Substitutions in an antibody Fv against a carrier domain-containing protein

The surface this antibody covered on its target, a carrier domain-containing protein, was mostly helical and ran into an adjoining loop. It carried a stretch of aspartates and glutamates bordered by hydrophobic side chains.

Target sequence: MTEAEVDERIRALIEPFNKKGVTITNDTTFANDLEFDSLTVMDFVAEIEDEFDIIISMNQQAEIETYGQLVTAVHKLQGS

Starting Fv: VH: QVQLQESGPGLVKPSQTLSLTCSFSGFSLSTPAIGVGWIRQPSGKGLEWLAYISYKDKKKYNPSLKSRLTISKDTSKNQVSLKITSVTAADTAVYFCARLRFRAFDYWGQGTLVTVSS VL: DIQMTQSTSSLSASVGDRVTITCRASQRIDDRLAWYQQKPGKAVKLLIYYAILLQSGVPSRFSGSGSGTDYTLTISSLQQEDFATYFCQQFSSRSWTFGQGTKLEIK

Structure prediction before any mutation:
């Protein structure tokens, strides 16, 4: 799966969580721009793990602050 | 208050299809990150996960049973259904439905007994 | 399949005891583990998810610990209502599996 295909799928998954209607770019932050609280992050991470059949460790989650970082991390964990 | 209740036939003959319905209240399958799954327990034995369906209609099945299982939902009725084809005595169990969130089953029904008997 | 082993099928204890129940996975599950309580005639109850997180409404005497393949449920001071069967469950793979259960009985 290419990084562009990963990006497309994650954009579909994040849409129900984007209550502010923020325009999502690779620099969009989950905490400040999307205003995700801890429960929303848990719900969203669970959706990502289920969609891509991956495990995102707590250490990896701590390193992911922006949308673009998430796409890159998921692509790498997919092994493509 | 989150509540789930299973309904089923009680008795099913071998080779028939077992149909189960989970009716729930206090939540909706239109809510993101929510799902409903099915778990069974043969008498005096452990728990076996069967299937789940998510709010976005994503379906997952226990691989050992996948060819025999079909899960579906009716979001407007707050119902989830499970069908198990070609049943045998090994399918005799208490069947539970449960809400899925954070990849765990946080609220369960009380279960319904299904006996497969010739 | 990831096999979940609860090596103790039955455990006897007294009210007030500190009780530990163990669960071992056949491969690493990276804290993708839940604990459940089952009593006859009652709905199954989630206690712990993600190995350590306490479900809402569960008393603080319940706690989870462990990592990798080895996980523990602890009841710090056993109460009369805690006599039940306890199951672990992994959600690391697509084939979610449960331990066989540990029945906690009055001594």
């Amino acid at each position: 799966m290419t990084e562009a295909e990963v990006d497309e799928r994650i954009r579909a998954l994040i849409e129900p969580f984007n209550k502010k209607g923020v325009t999502i770019t690779n620099d969009t932050t989950f905490a400040n721009d999307l205003e995700f609280d801890s429960l929303t992050v848990m719900d969203f991470v669970a959706e990502i793990e289920d969609e891509f059949d991956i495990i995102i460790s707590m250490n990896q989650q701590a390193e992911i602050e922006t949308y673009g970082q998430l796409v890159t991390a998921v692509h790498k964990l997919q092994g493509s | 208050q989150v509540q789930l209740q299973e309904s089923g036939p009680g008795l099913v003959k071998p080779s028939q299809t077992l149909s189960l319905t989970c009716s729930f209240s206090g939540f909706s399958l239109s809510t993101p990150a929510i799902g409903v799954g099915w778990i069974r327990q043969p008498s005096g034995k452990g728990l076996e996960w069967l299937a789940y369906i998510s709010y976005k209609d994503k379906k997952k099945y226990n691989p050992s049973l996948k060819s025999r299982l079909t899960i579906s939902k009716d979001t407007s009725k707050n119902q989830v259904s499970l069908k198990i084809t070609s049943v045998t005595a090994a399918d005799t169990a208490v069947y539970f439905c449960a809400r899925l969130r954070f990849r765990a089953f946080d609220y369960w029904g009380q279960g319904t007994l299904v006996t497969v008997s010739s | 399949d990831i096999q979940m082993t609860q090596s103790t099928s039955s455990l006897s204890a007294s009210v007030g005891d500190r009780v530990t129940i163990t669960c071992r996975a056949s491969q690493r599950i990276d804290d993708r583990l839940a604990w459940y309580q089952q009593k006859p005639g009652k709905a199954v109850k989630l206690l712990i998810y993600y190995a350590i997180l306490l479900q809402s409404g569960v008393p603080s005497r319940f706690s989870g610990s462990g990592s990798g393949t080895d996980y523990t449920l602890t009841i710090s001071s056993l109460q009369q209502e805690d006599f039940a069967t306890y199951f672990c469950q992994q959600f690391s793979s697509r084939s979610w599996t449960f331990g066989q259960g540990t029945k906690l009985e009055i001594k």

All structures were computed, and outcomes came from predicted interface scores, with no affinities measured. Antibody residues are marked heavy or light, and the rest belong to the target. Numbering runs sequentially along each chain.

1. Heavy A33E and heavy Y52N replaced a CDR-H1 alanine resting against D43 and a CDR-H2 tyrosine hydrogen-bonded to D50. The modelled interface deteriorated. The glutamate reached F17 but put negative charge beside D43, while the asparagine found no lasting partner. Repulsion and the missing hydrogen bond could both have contributed.

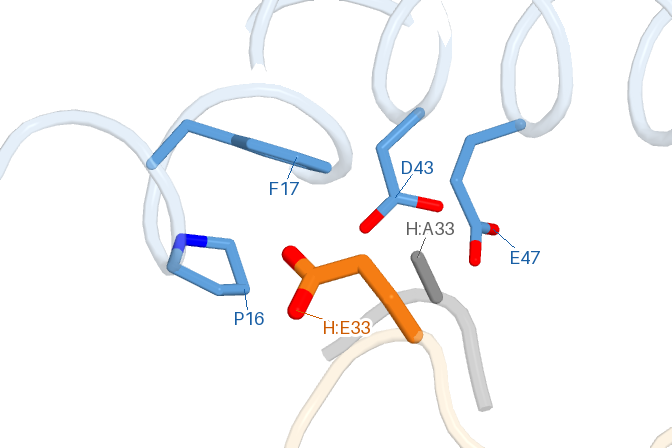
Heavy A33E near P16, F17, D43 and E47, with the old side chain gray, the new one orange and target residues blue. In every panel, a dashed line is a polar contact in that particular model; a bond that most other predictions lack is treated as absent in the text.

2. Heavy Y52N was paired with light R32F. The tyrosine had bonded to D50, and the CDR-L1 arginine had formed a salt bridge with E49, touched I55 and hydrogen-bonded to the I56 backbone. Predicted affinity fell. Phenylalanine lay along I55, I56 and S57, but both positions lost their polar bonds, a loss the packing apparently could not offset.

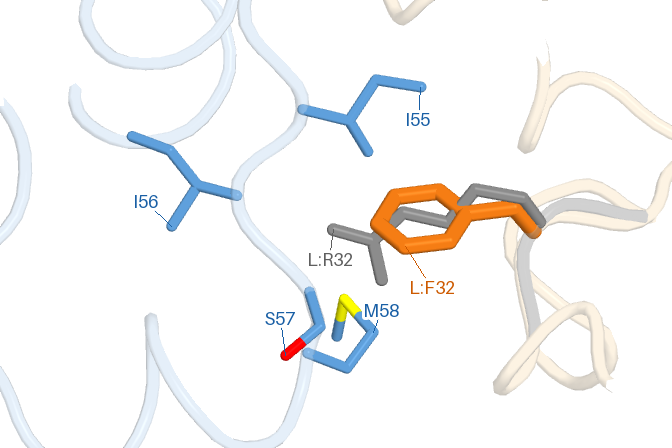
Light R32F near I55, I56, S57 and M58, with the old binder overlaid on the new pose.

3. Heavy R101I and light L53E changed a CDR-H3 arginine paired with D43 and a CDR-L2 leucine lying against M42. This variant was predicted to bind more weakly. Isoleucine made no stable contact, the glutamate sat against L39 and M42, and light Y49 left M42. Losing a salt bridge and placing charge on a hydrophobic patch were both plausible costs.

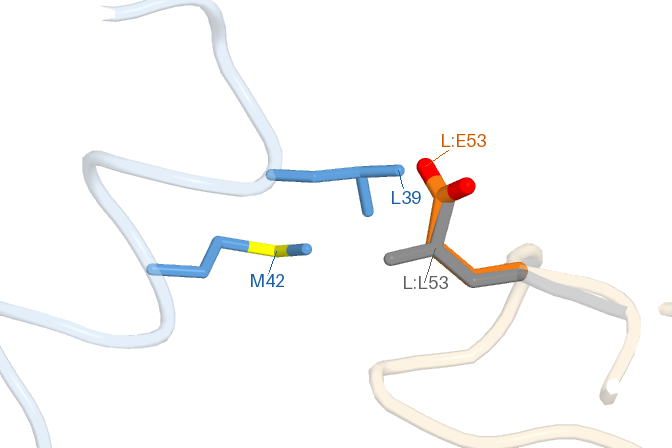
Light L53E beside L39 and M42, with the old binder overlaid on the new pose.

4. Light R94N replaced a CDR-L3 arginine that touched D53 and formed a salt bridge with it. Predicted affinity was essentially unchanged, so the starting design remained the baseline. Asparagine still touched D53 without the charge pairing, suggesting that this bridge contributed little.

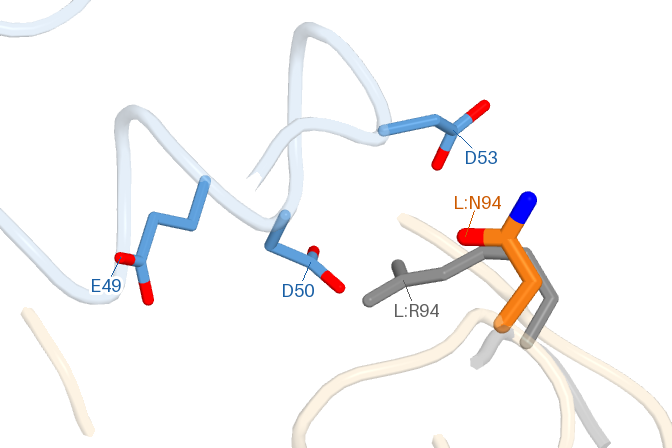
Light R94N with E49, D50 and D53.

5. Heavy Y55F and heavy R101L altered a CDR-H2 ring resting on E47 and the arginine paired with D43. The result was inferior by the score. Phenylalanine contacted P16 instead, leucine had no steady partner, and heavy K56 lost its bridge to E51. As in trial 3, a hydrophobic residue seemed a poor match for D43, though neither trial isolated it.

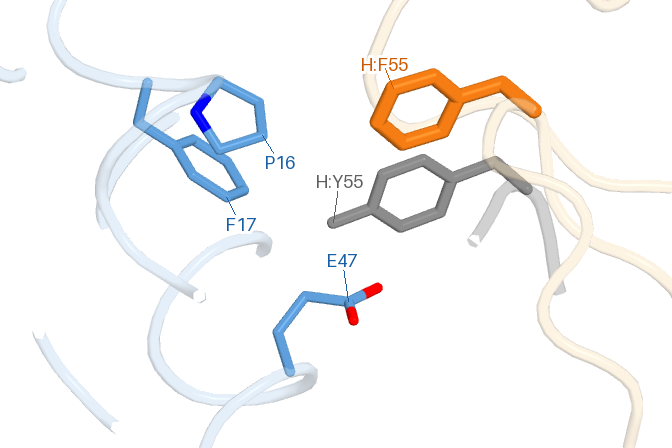
Heavy Y55F with P16, F17 and E47.

6. Heavy A33Y and heavy Y55H replaced the alanine against D43 and the tyrosine against E47. The modelled interface held level, and neither was kept. The new tyrosine touched F17 and D43, while its backbone and the histidine both hydrogen-bonded to E47. There was evidently room for a large neutral residue at heavy 33, at least in this pairing.

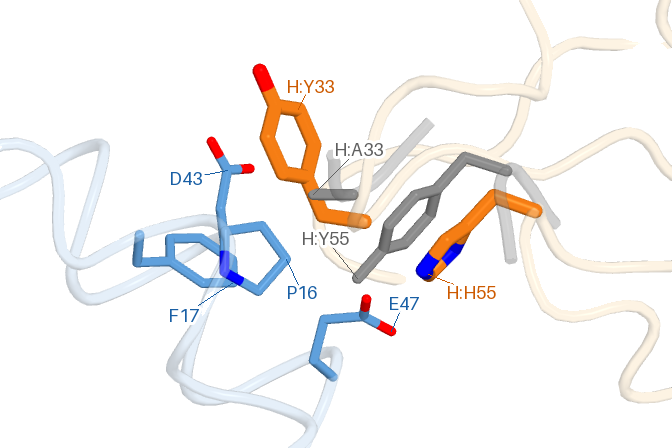
Heavy A33Y and heavy Y55H among P16, F17, D43 and E47.

7. Heavy Y55R and heavy R101Q changed the residues that lay against E47 and paired with D43, respectively. By the score, the variant roughly matched the baseline and did not replace it. The new arginine bridged to E47, glutamine only grazed D43, and heavy K56 lost its bridge to E51. Gains and losses in charge pairing may have cancelled.

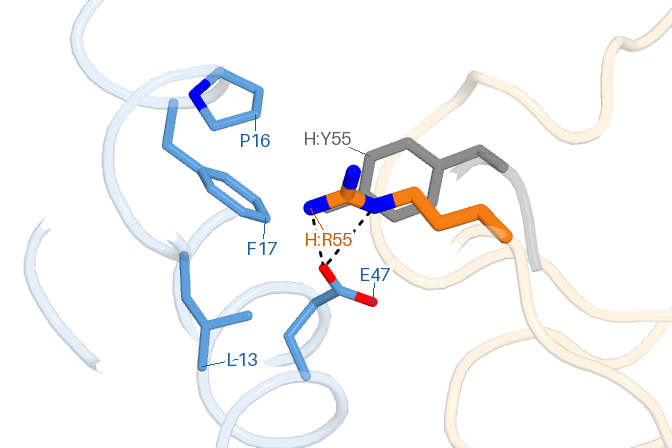
Heavy Y55R with L13, P16, F17 and E47.

8. Light L53N and light R94K replaced the leucine on M42 and the arginine paired with D53. Predicted affinity hardly moved, and the baseline stood. Lysine preserved the salt bridge, asparagine only brushed M42, and light D30 gained a hydrogen bond to the M58 backbone. The leucine's packing was either dispensable or compensated for.

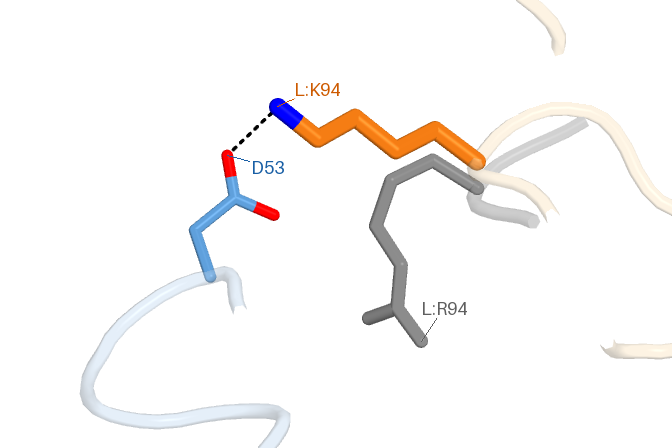
Light R94K beside D53, with the old binder overlaid on the new pose.

9. Heavy A33G and light R32P removed the methyl group against D43 and the arginine engaging E49, I55 and I56. Predicted affinity fell sharply. The complex could not be modelled reliably, so no contacts could explain the drop. In general, glycine loosens a loop, while proline constrains it and cannot supply arginine's hydrogen bonds.

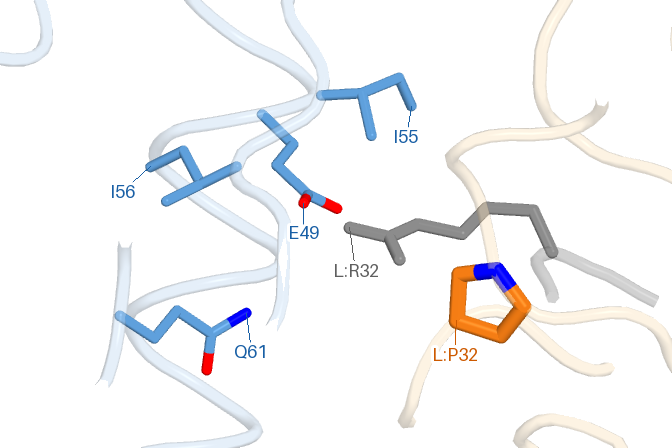
Light R32P near E49, I55, I56 and Q61, with the variant overlaid on the earlier design's pose.

10. Heavy K56R exchanged a CDR-H2 lysine that touched L13 and bridged to E47 and E51. The modelled interface improved, and this became the baseline. Arginine retained L13 and E51 but not the E47 bridge, so the contacts did not readily explain the gain. Its broader charged group may simply have fitted the site better.

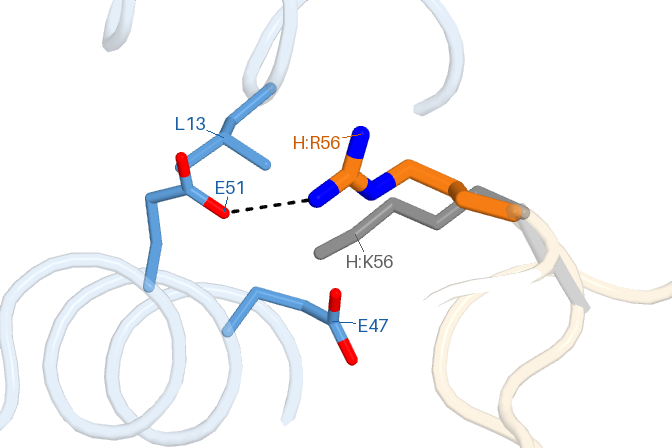
Heavy K56R with L13, E47 and E51.

11. Heavy A33G was combined with light R32Y. In the new baseline, the alanine touched both F17 and D43, and the arginine still engaged E49, I55 and I56. The variant was predicted to bind far more weakly. Tyrosine kept those partners but reduced the E49 salt bridge to a hydrogen bond. Glycine left F17 and D43, and heavy Y52 and heavy K58 lost their respective bonds to D50 and E51, suggesting a wider disturbance.

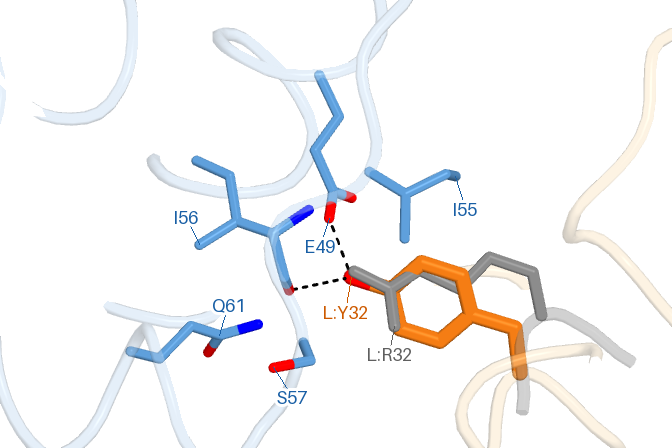
Light R32Y with E49, I55, I56, S57 and Q61.

12. Heavy A33G alone removed the methyl group touching F17 and D43. The modelled interface deteriorated, though less than in trial 11. Glycine merely skimmed D43 and E47, so lost packing or added flexibility was the likely cause. The comparison implied that light R32Y had carried a further cost.

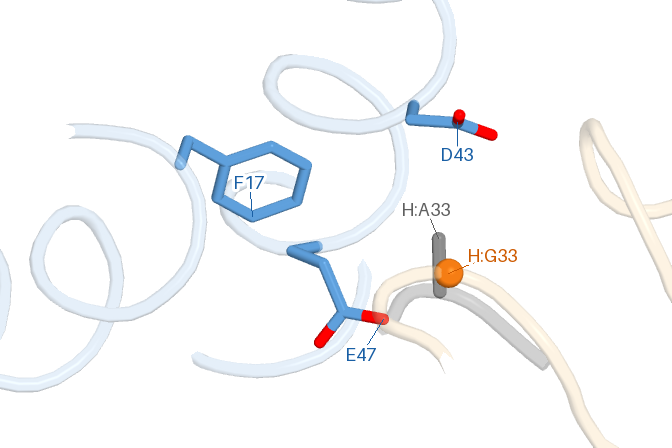
Heavy A33G with F17, D43 and E47.

13. Heavy K60R replaced a CDR-H2 lysine that by then paired with D50. Predicted affinity rose, and the substitution joined heavy K56R in the baseline. Arginine kept the D50 bridge while other contacts shifted: heavy Y55 hydrogen-bonded to E47, and light R94 traded its D53 bridge for a bond to the D50 backbone. The benefit may therefore have been partly indirect.

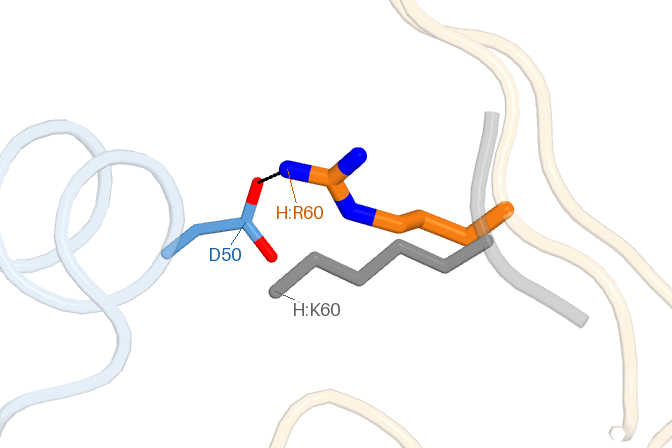
Heavy K60R beside D50.

14. Heavy F102R and heavy R103H changed neighbours in CDR-H3. The phenylalanine had rested on M42 and D43, and the arginine had lain along A46, E49 and D50, bridging to E49. The pair was superior by the score, and both were carried forward. Heavy R102 lay against L39, M42 and D43 and formed a salt bridge with D43, while heavy H103 touched A46 and hydrogen-bonded to E49. Heavy R60 also reached D53. Arginine's aliphatic stem and charged tip plausibly suited this boundary between hydrophobic and acidic surface, but neither substitution was tested alone.

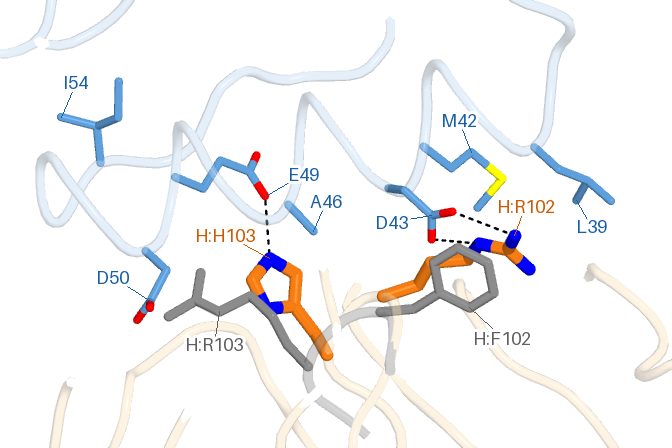
Heavy F102R and heavy R103H with L39, M42, D43, A46, E49, D50 and I54.

15. Heavy Y55T and light R94S replaced a tyrosine hydrogen-bonded to E47 and an arginine then engaging D50 and the I54 backbone. Predicted binding was about as tight as before, and neither was adopted. Both shorter side chains lacked lasting contact with the target, suggesting that these positions bore little of the load.

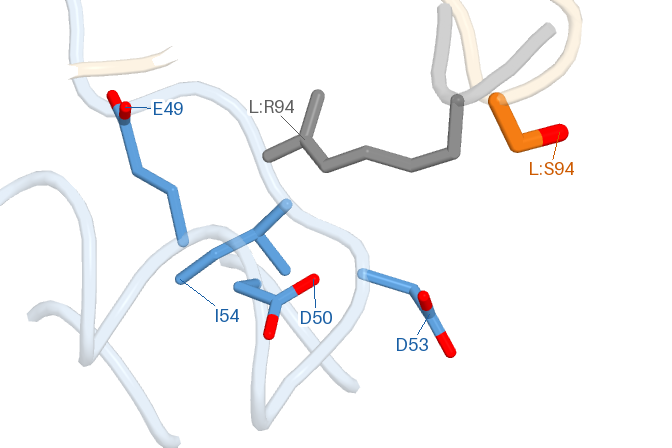
Light R94S with E49, D50, D53 and I54.

16. Light I52N changed a CDR-L2 isoleucine with no persistent target contact. The modelled interface neither improved nor deteriorated appreciably, leaving the baseline in place. Asparagine also stayed clear of the target, which probably explained the indifference, although heavy K58 picked up a bridge to D53.

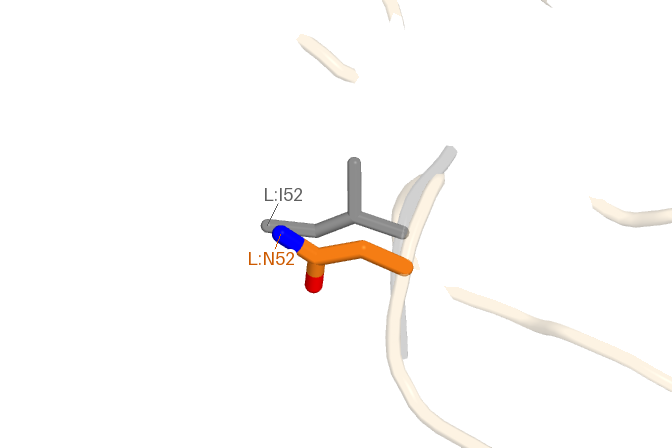
Light I52N, with no target residue near enough to be drawn.

17. Heavy Y55N replaced the tyrosine that lay against E47 and hydrogen-bonded to it. Predicted affinity stayed level, and the tyrosine was retained. Asparagine scarcely reached E47, but the heavy A33 backbone and heavy R56 made new contacts there, perhaps compensating.

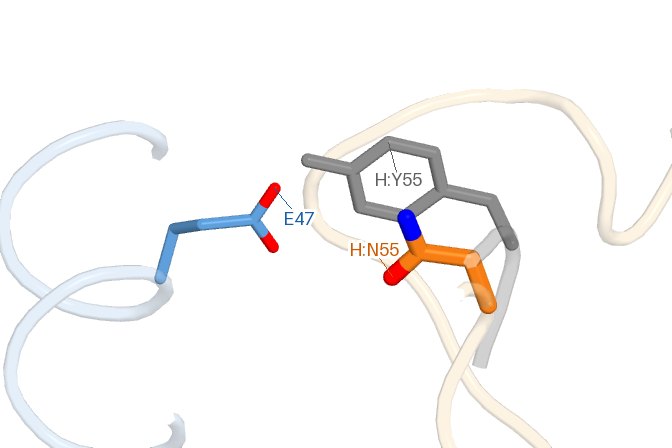
Heavy Y55N beside E47.

The best design came from trial 14 and carried heavy K56R, K60R, F102R and R103H. It was far superior to the start by the score, with a confidently modelled interface.

Final Fv: VH: QVQLQESGPGLVKPSQTLSLTCSFSGFSLSTPAIGVGWIRQPSGKGLEWLAYISYRDKKRYNPSLKSRLTISKDTSKNQVSLKITSVTAADTAVYFCARLRRHAFDYWGQGTLVTVSS VL: DIQMTQSTSSLSASVGDRVTITCRASQRIDDRLAWYQQKPGKAVKLLIYYAILLQSGVPSRFSGSGSGTDYTLTISSLQQEDFATYFCQQFSSRSWTFGQGTKLEIK

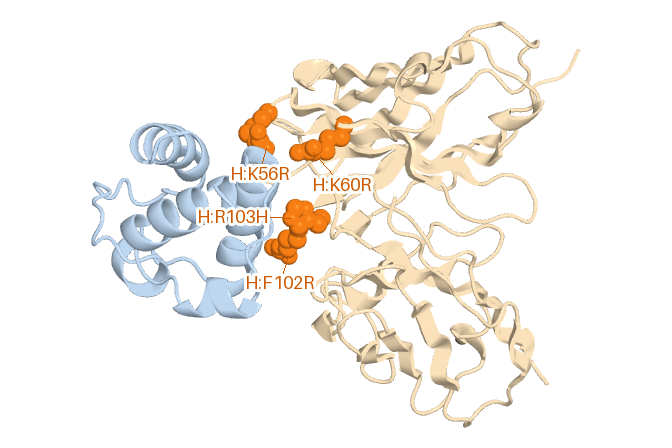
The whole final complex, with the target pale blue, the binder pale orange and side chains differing from the start as orange spheres.

The predictions favored well-placed positive charge along the target's acidic stretch. Arginine outscored lysine at heavy 56, facing E47, D50 and E51, and at heavy 60, facing D50 and D53. In CDR-H3, they favored heavy R102 together with heavy H103, spanning L39 to E49. Heavy R101 against D43 and light R32 against E49 and the I56 backbone looked worth keeping, though that evidence came from paired substitutions. Heavy 33 did best with a neutral side chain against F17 and D43, and light Y49, Y50 and L53 supplied hydrophobic cover for M42. Heavy 55, light 52 and light 94 were tolerant.

The predictions argued directly against glycine at heavy 33. With less certainty about individual blame, they also disfavored glutamate at heavy 33 or light 53, asparagine at heavy 52, hydrophobic residues at heavy 101, and aromatics or proline at light 32.